The target was a DUF771 domain-containing protein from Carnobacteriaceae.

Target sequence: MQTLDIQVQVPEDHVLIKRTELDELKNNDLTGKVWEMKDLSQATRRSADWLKEYILYPYRSDLEAFVKYPRGKGDRWKFGAKQMSRWLEDHLEEVM

Starting antibody Fv, with heavy (HC) and light (LC) chains each numbered sequentially: VH: QVQLVQSGAEVKKPGSSVKVSCKASGYSITEALMHWVRQAPGQGLEWIGYIIPEEDSIEYNQKFKDKATITADESTNTAYMELSSLRSEDTAVYYCARPALPDSYWGQGTLVTVSS VL: DIQMTQSPSTLSASVGDRVTITCSASSSVDDVHWYQQKPGKAPKLLIYTTSKLASGVPARFSGSGSGTEFTLTISSLQPDDFATYYCHQFESSPMTFGQGTKVEVK

Structure prediction before any mutation:
């Protein structure tokens, strides 16, 4: 395999990292974590009402494998953070 | 396929109450939010509130908090809105609506007329 | 409460005209929906999330805007387009509609 050696300046407030290493760090930050509604709202910058109306109920068949839908008073939303984050990335157009 | 059918028009005297029904077909009301919206004669649209039957939770526009009571009956797949202490300014067409994308579904509207 | 103010309140136009309706929010919102309503009928979703067409809506309809200013445009008005149009915000409770813009025959 031929290689080309080049010099590229990296700003002092930046680091060079492989895309696979960046993806791994993002995934490891969410592995095993459970989000609540406020986490989802913060991640999407959408209100809970917006999320229920346009994401959570319309896409229930996609989401119910890793989202706990409340059933009755006092029951809370829970989201698999890693799975939810990945779903959001795949459906960014719908969220934005 | 999704359809919302509302109860018929009502003529009421001031001080009385009315309960409007909204029967859903083509889906279970536990699958979505159900909104209520009113439109006074010659006026625009005004949001009253919504119910999320699966959560057993209700959100009201503060303006209507003491006027409207929103409920749902999963066994009959029907949402209800009751208006109390009716006044002439409550005369309006009342709609139920299920939001969806890329479409929304609305009932046909229920005219409530309040007159002496 | 976020007030939604439409302009104009009434617009007289002929078939083939380019029609523009604006909606101003009293505070910034990310998106608005547009509804079309004909007399005696329930509102019909026309545009969702500022710029996306609802099912079966012709391409002559378009929406744009951000922040506090949003626009609905009909590129070439057709006879079926004479109706009242409402913008709607759902991001802040209470949800609010614009007062409506009636598009009528000139």
């Amino acid at each position: 395999m031929q290689t080309l050696d080049i010099q590229v300046q990296v700003p002092e407030d930046h680091v060079l990292i492989k895309r696979t290493e960046l993806d791994e760090l993002k995934n490891n930050d969410l592995t095993g974590k459970v989000w609540e509604m406020k986490d989802l709202s913060q991640a999407t910058r959408r209100s809970a009402d917006w999320l229920k109306e346009y994401i959570l109920y319309p896409y229930r068949s996609d989401l119910e494998a890793f989202v706990k839908y409340p059933r009755g008073k006092g029951d809370r939303w829970k989201f698999g953070a890693k799975q939810m984050s990945r779903w959001l990335e795949d459906h960014l157009e719908e969220v934005m | 396929q999704v359809q919302l059918v509302q109860s018929g028009a009502e003529v009421k005297k001031p001080g009385s109450s009315v309960k409007v029904s909204c029967k859903a077909s083509g889906y279970s009301i536990t699958e979505a939010l159900m909104h209520w919206v009113r439109q006074a004669p010659g006026q625009g649209l005004e949001w009253i509130g919504y119910i999320i039957p699966e959560e057993d939770s209700i959100e009201y526009n503060q303006k209507f908090k003491d006027k409207a009571t929103i409920t749902a009956d999963e066994s009959t797949n029907t949402a209800y809105m009751e208006l109390s202490s009716l006044r002439s300014e409550d005369t309006a067409v009342y709609y139920c609506a299920r939001p969806a994308l890329p479409d929304s579904y609305w009932g046909q509207g229920t005219l409530v007329t309040v007159s002496s | 409460d976020i007030q939604m103010t439409q302009s104009p309140s009434t617009l007289s136009a002929s078939v083939g005209d380019r029609v523009t309706i604006t909606c101003s929010a009293s505070s910034s919102v990310d998106d608005v929906h547009w509804y079309q309503q004909k007399p005696g009928k329930a509102p019909k979703l026309l545009i969702y999330t500022t710029s996306k067409l609802a099912s079966g809506v012709p391409a002559r309809f378009s929406g744009s805007g951000s922040g506090t200013e949003f626009t609905l445009t009909i590129s070439s008005l057709q006879p079926d387009d004479f109706a009242t149009y409402y913008c709607h915000q759902f991001e802040s409770s209470p949800m609010t509609f614009g007062q409506g813009t009636k598009v009528e025959v000139k």

All structures and binding effects described here were predicted by computation, and none was measured.

The HC E55R variant's predicted binding to the target underperformed that of the parent, the starting Fv. The mutation replaced an acidic side chain in CDR-H2 with a longer, basic one. Neither antibody could be placed reliably on the target, so no particular contact could explain the decline, and the parent was kept.

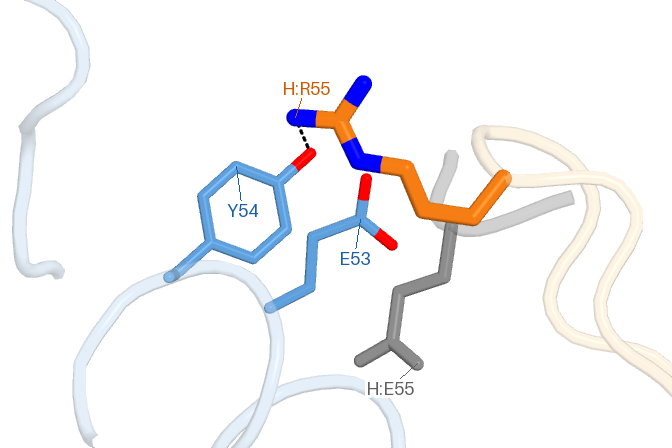
HC E55R near target Glu53 and Tyr54, with the old binder laid onto the new pose, the old side chain in gray, the new one in orange and target residues in blue. These views use one predicted model apiece and draw its polar contacts as dashes; the discussion ignores those that don't recur across predictions.

Relative to the parent, HC E54K with LC F90D seemed to disfavor complex formation in the model. One mutation reversed a charge in CDR-H2, and the other exchanged an aromatic ring in CDR-L3 for a small carboxylate. The binding mode remained uncertain and the effects could not be separated. Both were discarded.

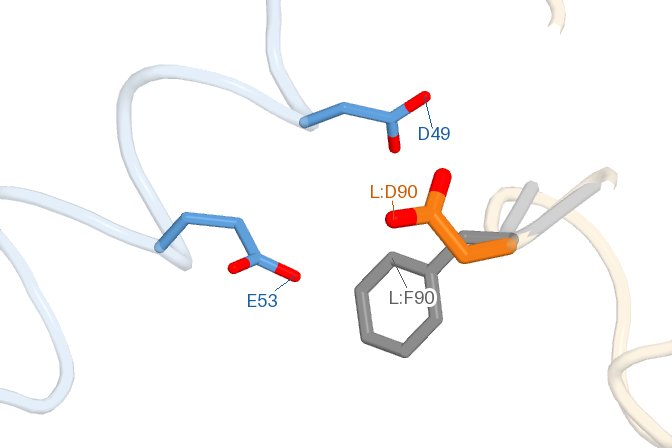
LC F90D near target Asp49 and Glu53, with the old binder laid onto the new pose.

The HC Y50L and I52F variant's predicted grip on the target was looser than the parent's. Together, the mutations removed a phenolic ring from one CDR-H2 position and added a phenyl ring at another. With no dependable model of either complex, the cause stayed unknown, and the pair was dropped.

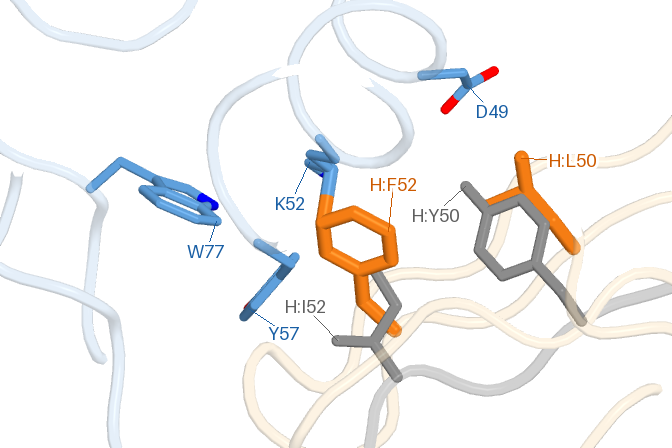
HC Y50L and I52F with target Asp49, Lys52, Tyr57 and Trp77.

The HC I52Y variant's computed binding fell short of the parent's. Again there were no trustworthy contacts to compare. Both variants with a ring at this position had now fared worse, suggesting that the compact, branched HC Ile52 suited it better, and that residue stayed.

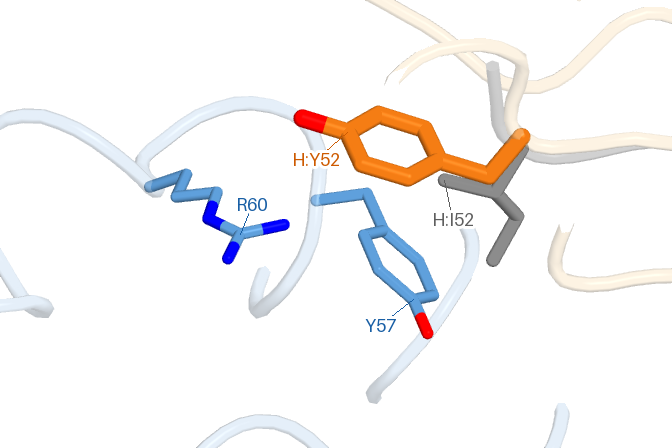
HC I52Y near target Tyr57 and Arg60, with the old binder laid onto the new pose.

HC E54I seemed to leave predicted complex formation essentially unaffected. Trading the CDR-H2 carboxylate for an aliphatic group did not settle the antibody's orientation, and it suggested that the negative charge contributed little in this background. The parent was retained.

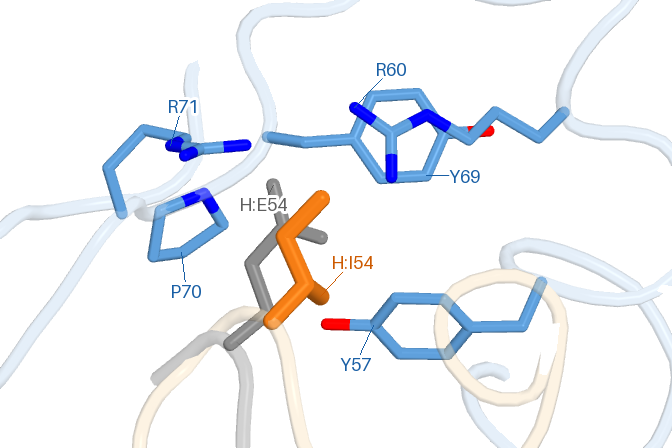
HC E54I with target Tyr57, Arg60, Tyr69, Pro70 and Arg71.

The HC L101I variant's modelled grip was about as tight as the parent's. This CDR-H3 mutation moved a branch point while preserving size and hydrophobicity. HC Ile101 lay against target Tyr54, whereas the leucine's position had been unresolved, but the clearer picture came with no evident advantage. The mutation was not adopted.

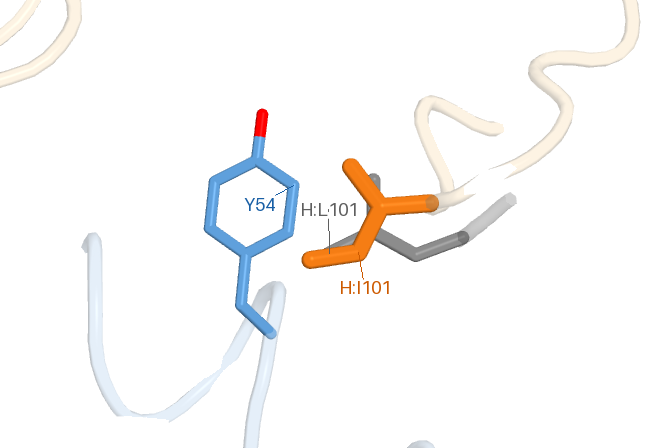
HC L101I with target Tyr54.

The HC L33F variant's predicted binding outperformed the parent's. Where the leucine had no well-defined placement, the new CDR-H1 ring rested against Lys52 and Glu53 of a target helix and Tyr57 of the following loop. Charged side chains have nonpolar methylene stems, and a flat ring could plausibly cover these while also meeting the tyrosine. This variant became the parent.

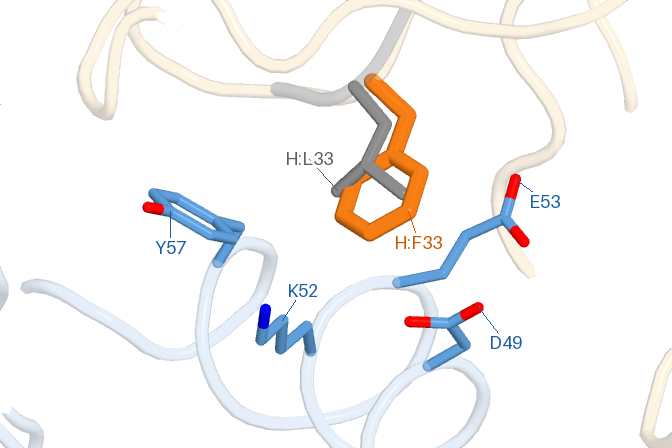
HC L33F with target Asp49, Lys52, Glu53 and Tyr57.

Relative to this new parent, HC L101Y with LC T49S seemed to strongly disfavor formation of the modelled complex. HC Leu101 had nestled against target Tyr54, while LC Thr49 in CDR-L2 only grazed target Arg46 and Met96. Afterward, the antibody could no longer be positioned reliably. A tyrosine may have been too bulky for a site that had accommodated leucine and isoleucine, although the serine's share was unknown. Neither mutation was kept.

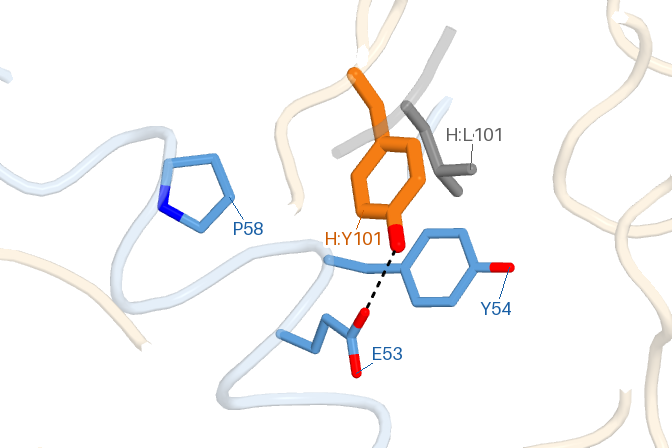
HC L101Y with target Glu53, Tyr54 and Pro58.

The HC F33I and D56N variant's predicted grip was far looser than the parent's. It gave up the ring that met target Lys52, Glu53 and Tyr57, along with a CDR-H2 charge that lay only loosely near target Gly72 and Lys73. The binding mode became uncertain. Loss of the ring was the likelier cause, given the earlier advantage of phenylalanine over leucine, but this pair could not establish that. It was rejected.

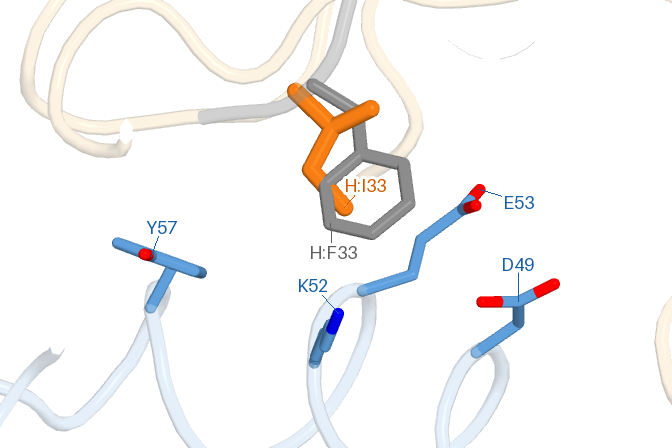
HC F33I with target Asp49, Lys52, Glu53 and Tyr57.

The HC E55L variant's expected binding underperformed the parent's. HC Glu55 had formed a salt bridge with target Lys52, hydrogen-bonded to target Tyr57 and Trp77, and leaned against Tyr57 and Pro70. Leucine could supply none of the polar interactions, and the variant had no well-defined orientation. Since arginine had also done worse here, the site probably called for a negatively charged hydrogen-bond acceptor. The glutamate stayed.

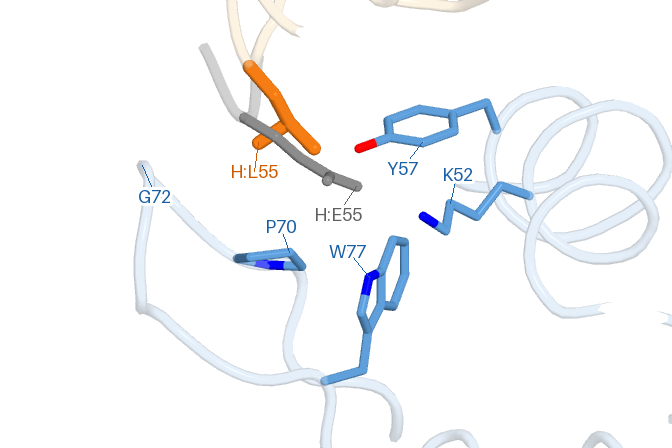
HC E55L with target Lys52, Tyr57, Pro70, Gly72 and Trp77.

Relative to the parent, HC E54F seemed to favor complex formation in the predictions. The glutamate had touched target Tyr57, paired with Arg60 and made a main-chain hydrogen bond to Gly72. The phenylalanine instead lay among target Tyr57, Arg60 and the loop residues Tyr69, Pro70 and Arg71, while the neighboring HC Glu55 lost contact with Pro70. Broad packing apparently outweighed the lost polar interactions. Isoleucine had brought no gain here, albeit in an earlier parent, so ring shape may have mattered beyond hydrophobicity alone. The mutation was carried forward.

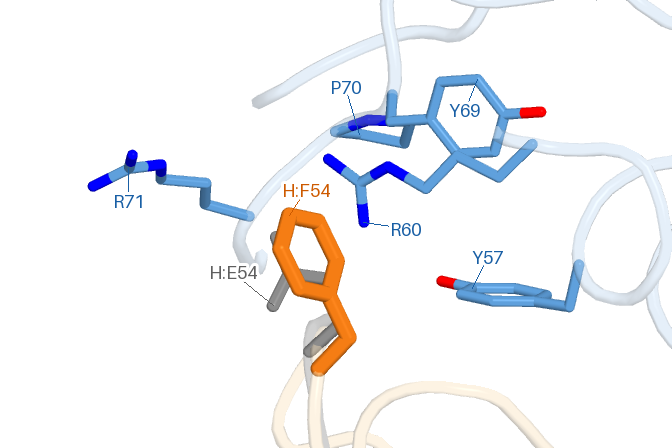
HC E54F with target Tyr57, Arg60, Tyr69, Pro70 and Arg71.

The HC E31F and A100L variant's computed grip was tighter than the parent's. In CDR-H1, a glutamate that merely brushed target Tyr57 and Pro58 gave way to a ring lying against target Arg60. In CDR-H3, leucine reached target Pro58, whereas alanine had made no consistent contact. HC Phe33 also gained contact with target Asp49, and HC Phe54 lost its contact with Arg60. Larger nonpolar side chains probably covered more of the target, although neither mutation could be credited separately. Both entered the parent.

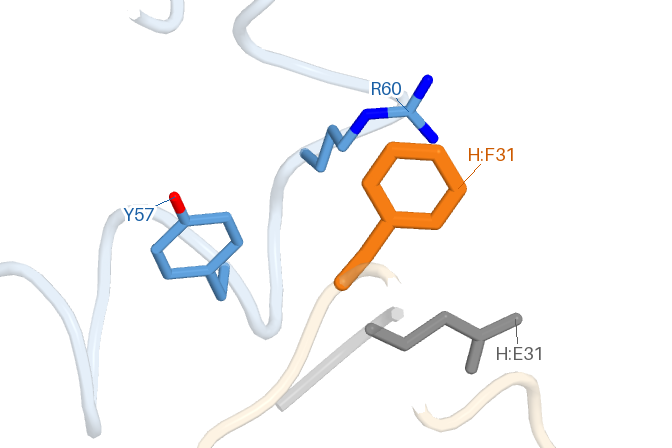
HC E31F with target Tyr57 and Arg60.

The HC P99R and P102R variant's predicted binding surpassed the parent's. In CDR-H3, HC Pro99 had simply touched target Glu53, and HC Pro102 had no lasting partner. HC Arg99 lay along target Glu53 and Tyr54, forming a salt bridge with the former and a hydrogen bond with the latter. HC Arg102 paired with Glu93 and Glu94 on the target's C-terminal helix. Meanwhile, HC Phe31 gained contact with target Tyr57, and LC Phe90 lost contact with Tyr54. Charge complementarity was a plausible explanation, though removing the prolines could also have freed the loop to adjust. The two mutations were carried forward together.

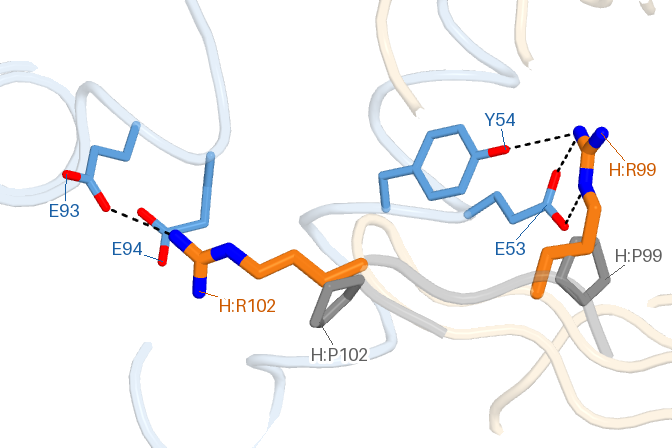
HC P99R and P102R with target Glu53, Tyr54, Glu93 and Glu94.

Relative to the parent, LC E91V seemed to make little difference to predicted complex formation. The CDR-L3 glutamate had formed a salt bridge with target Arg46 and rested against Trp50, while valine made no persistent contact. The contacts alone did not explain this tolerance, though LC Asp31, which also paired with Arg46 in the parent, may have made the glutamate dispensable. The parent was unchanged.

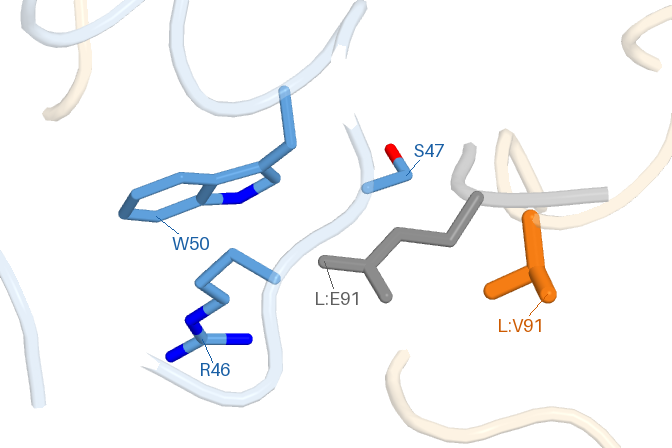
LC E91V with target Arg46, Ser47 and Trp50.

The HC F33W variant's modelled grip was looser than the parent's. Tryptophan met target Asp49, Lys52 and Glu53 just as phenylalanine had, but contacts disappeared elsewhere. HC Phe31 parted from target Tyr57, HC Tyr50 lost its hydrogen bond to target Asp49, and LC Phe90 left target Trp50. The larger indole may have shifted the surrounding interface without reaching any new partner. The phenylalanine was retained.

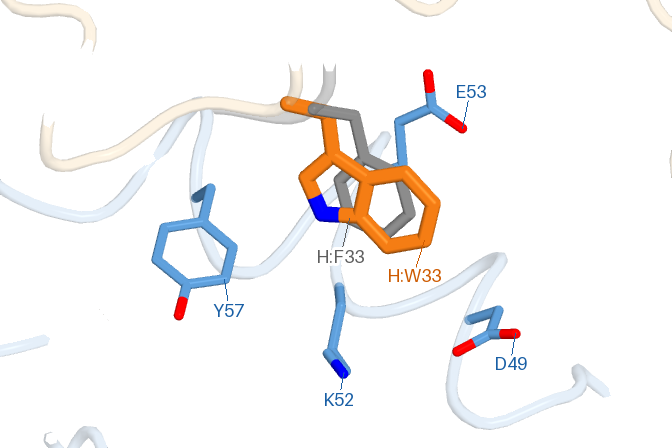
HC F33W with target Asp49, Lys52, Glu53 and Tyr57.

The best design overall therefore carried HC E31F, L33F, E54F, P99R, A100L and P102R with the original LC. It was predicted to bind far better than the starting Fv, through a confidently modelled interface.

Final sequence: VH: QVQLVQSGAEVKKPGSSVKVSCKASGYSITFAFMHWVRQAPGQGLEWIGYIIPFEDSIEYNQKFKDKATITADESTNTAYMELSSLRSEDTAVYYCARRLLRDSYWGQGTLVTVSS VL: DIQMTQSPSTLSASVGDRVTITCSASSSVDDVHWYQQKPGKAPKLLIYTTSKLASGVPARFSGSGSGTEFTLTISSLQPDDFATYYCHQFESSPMTFGQGTKVEVK

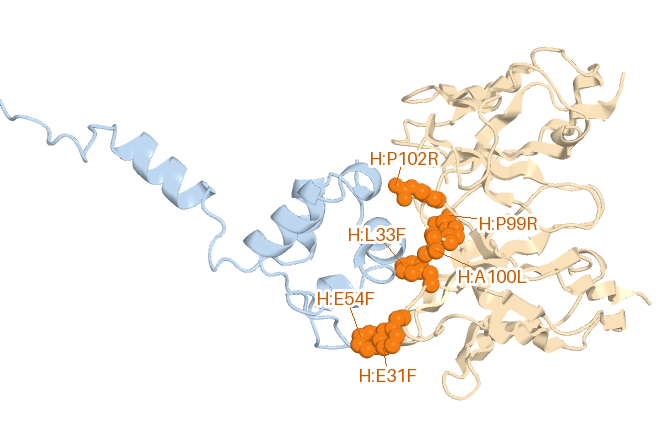
The whole final complex, with the target in pale blue, the binder in pale orange and side chains that differ from the start as orange spheres.

Taken together, the predictions favored a binder that covered the target surface from Asp49 to Arg60 with well-fitted nonpolar groups and matched its charges. The clearest preferences were for phenylalanine at HC 33, against target Asp49, Lys52 and Glu53, and at HC 54, against target Tyr57 and the Tyr69–Arg71 loop. HC 55 favored glutamate, facing target Lys52 and Tyr57. Two further gains were supported only as pairs: HC Phe31 with Leu100, over target Tyr57, Pro58 and Arg60, and HC Arg99 with Arg102, opposite target Glu53, Glu93 and Glu94. Medium-sized aliphatic residues suited HC 52 and HC 101, beside target Tyr57 and Tyr54, respectively, while the salt bridge from LC Glu91 appeared optional.

The predictions argued against replacing the HC 55 carboxylate with a basic or nonpolar group, and against either aliphatic residues or tryptophan at HC 33. Rings were also disfavored at HC 52 and, less certainly, at HC 101, so added bulk appeared to help only where the target had room for it.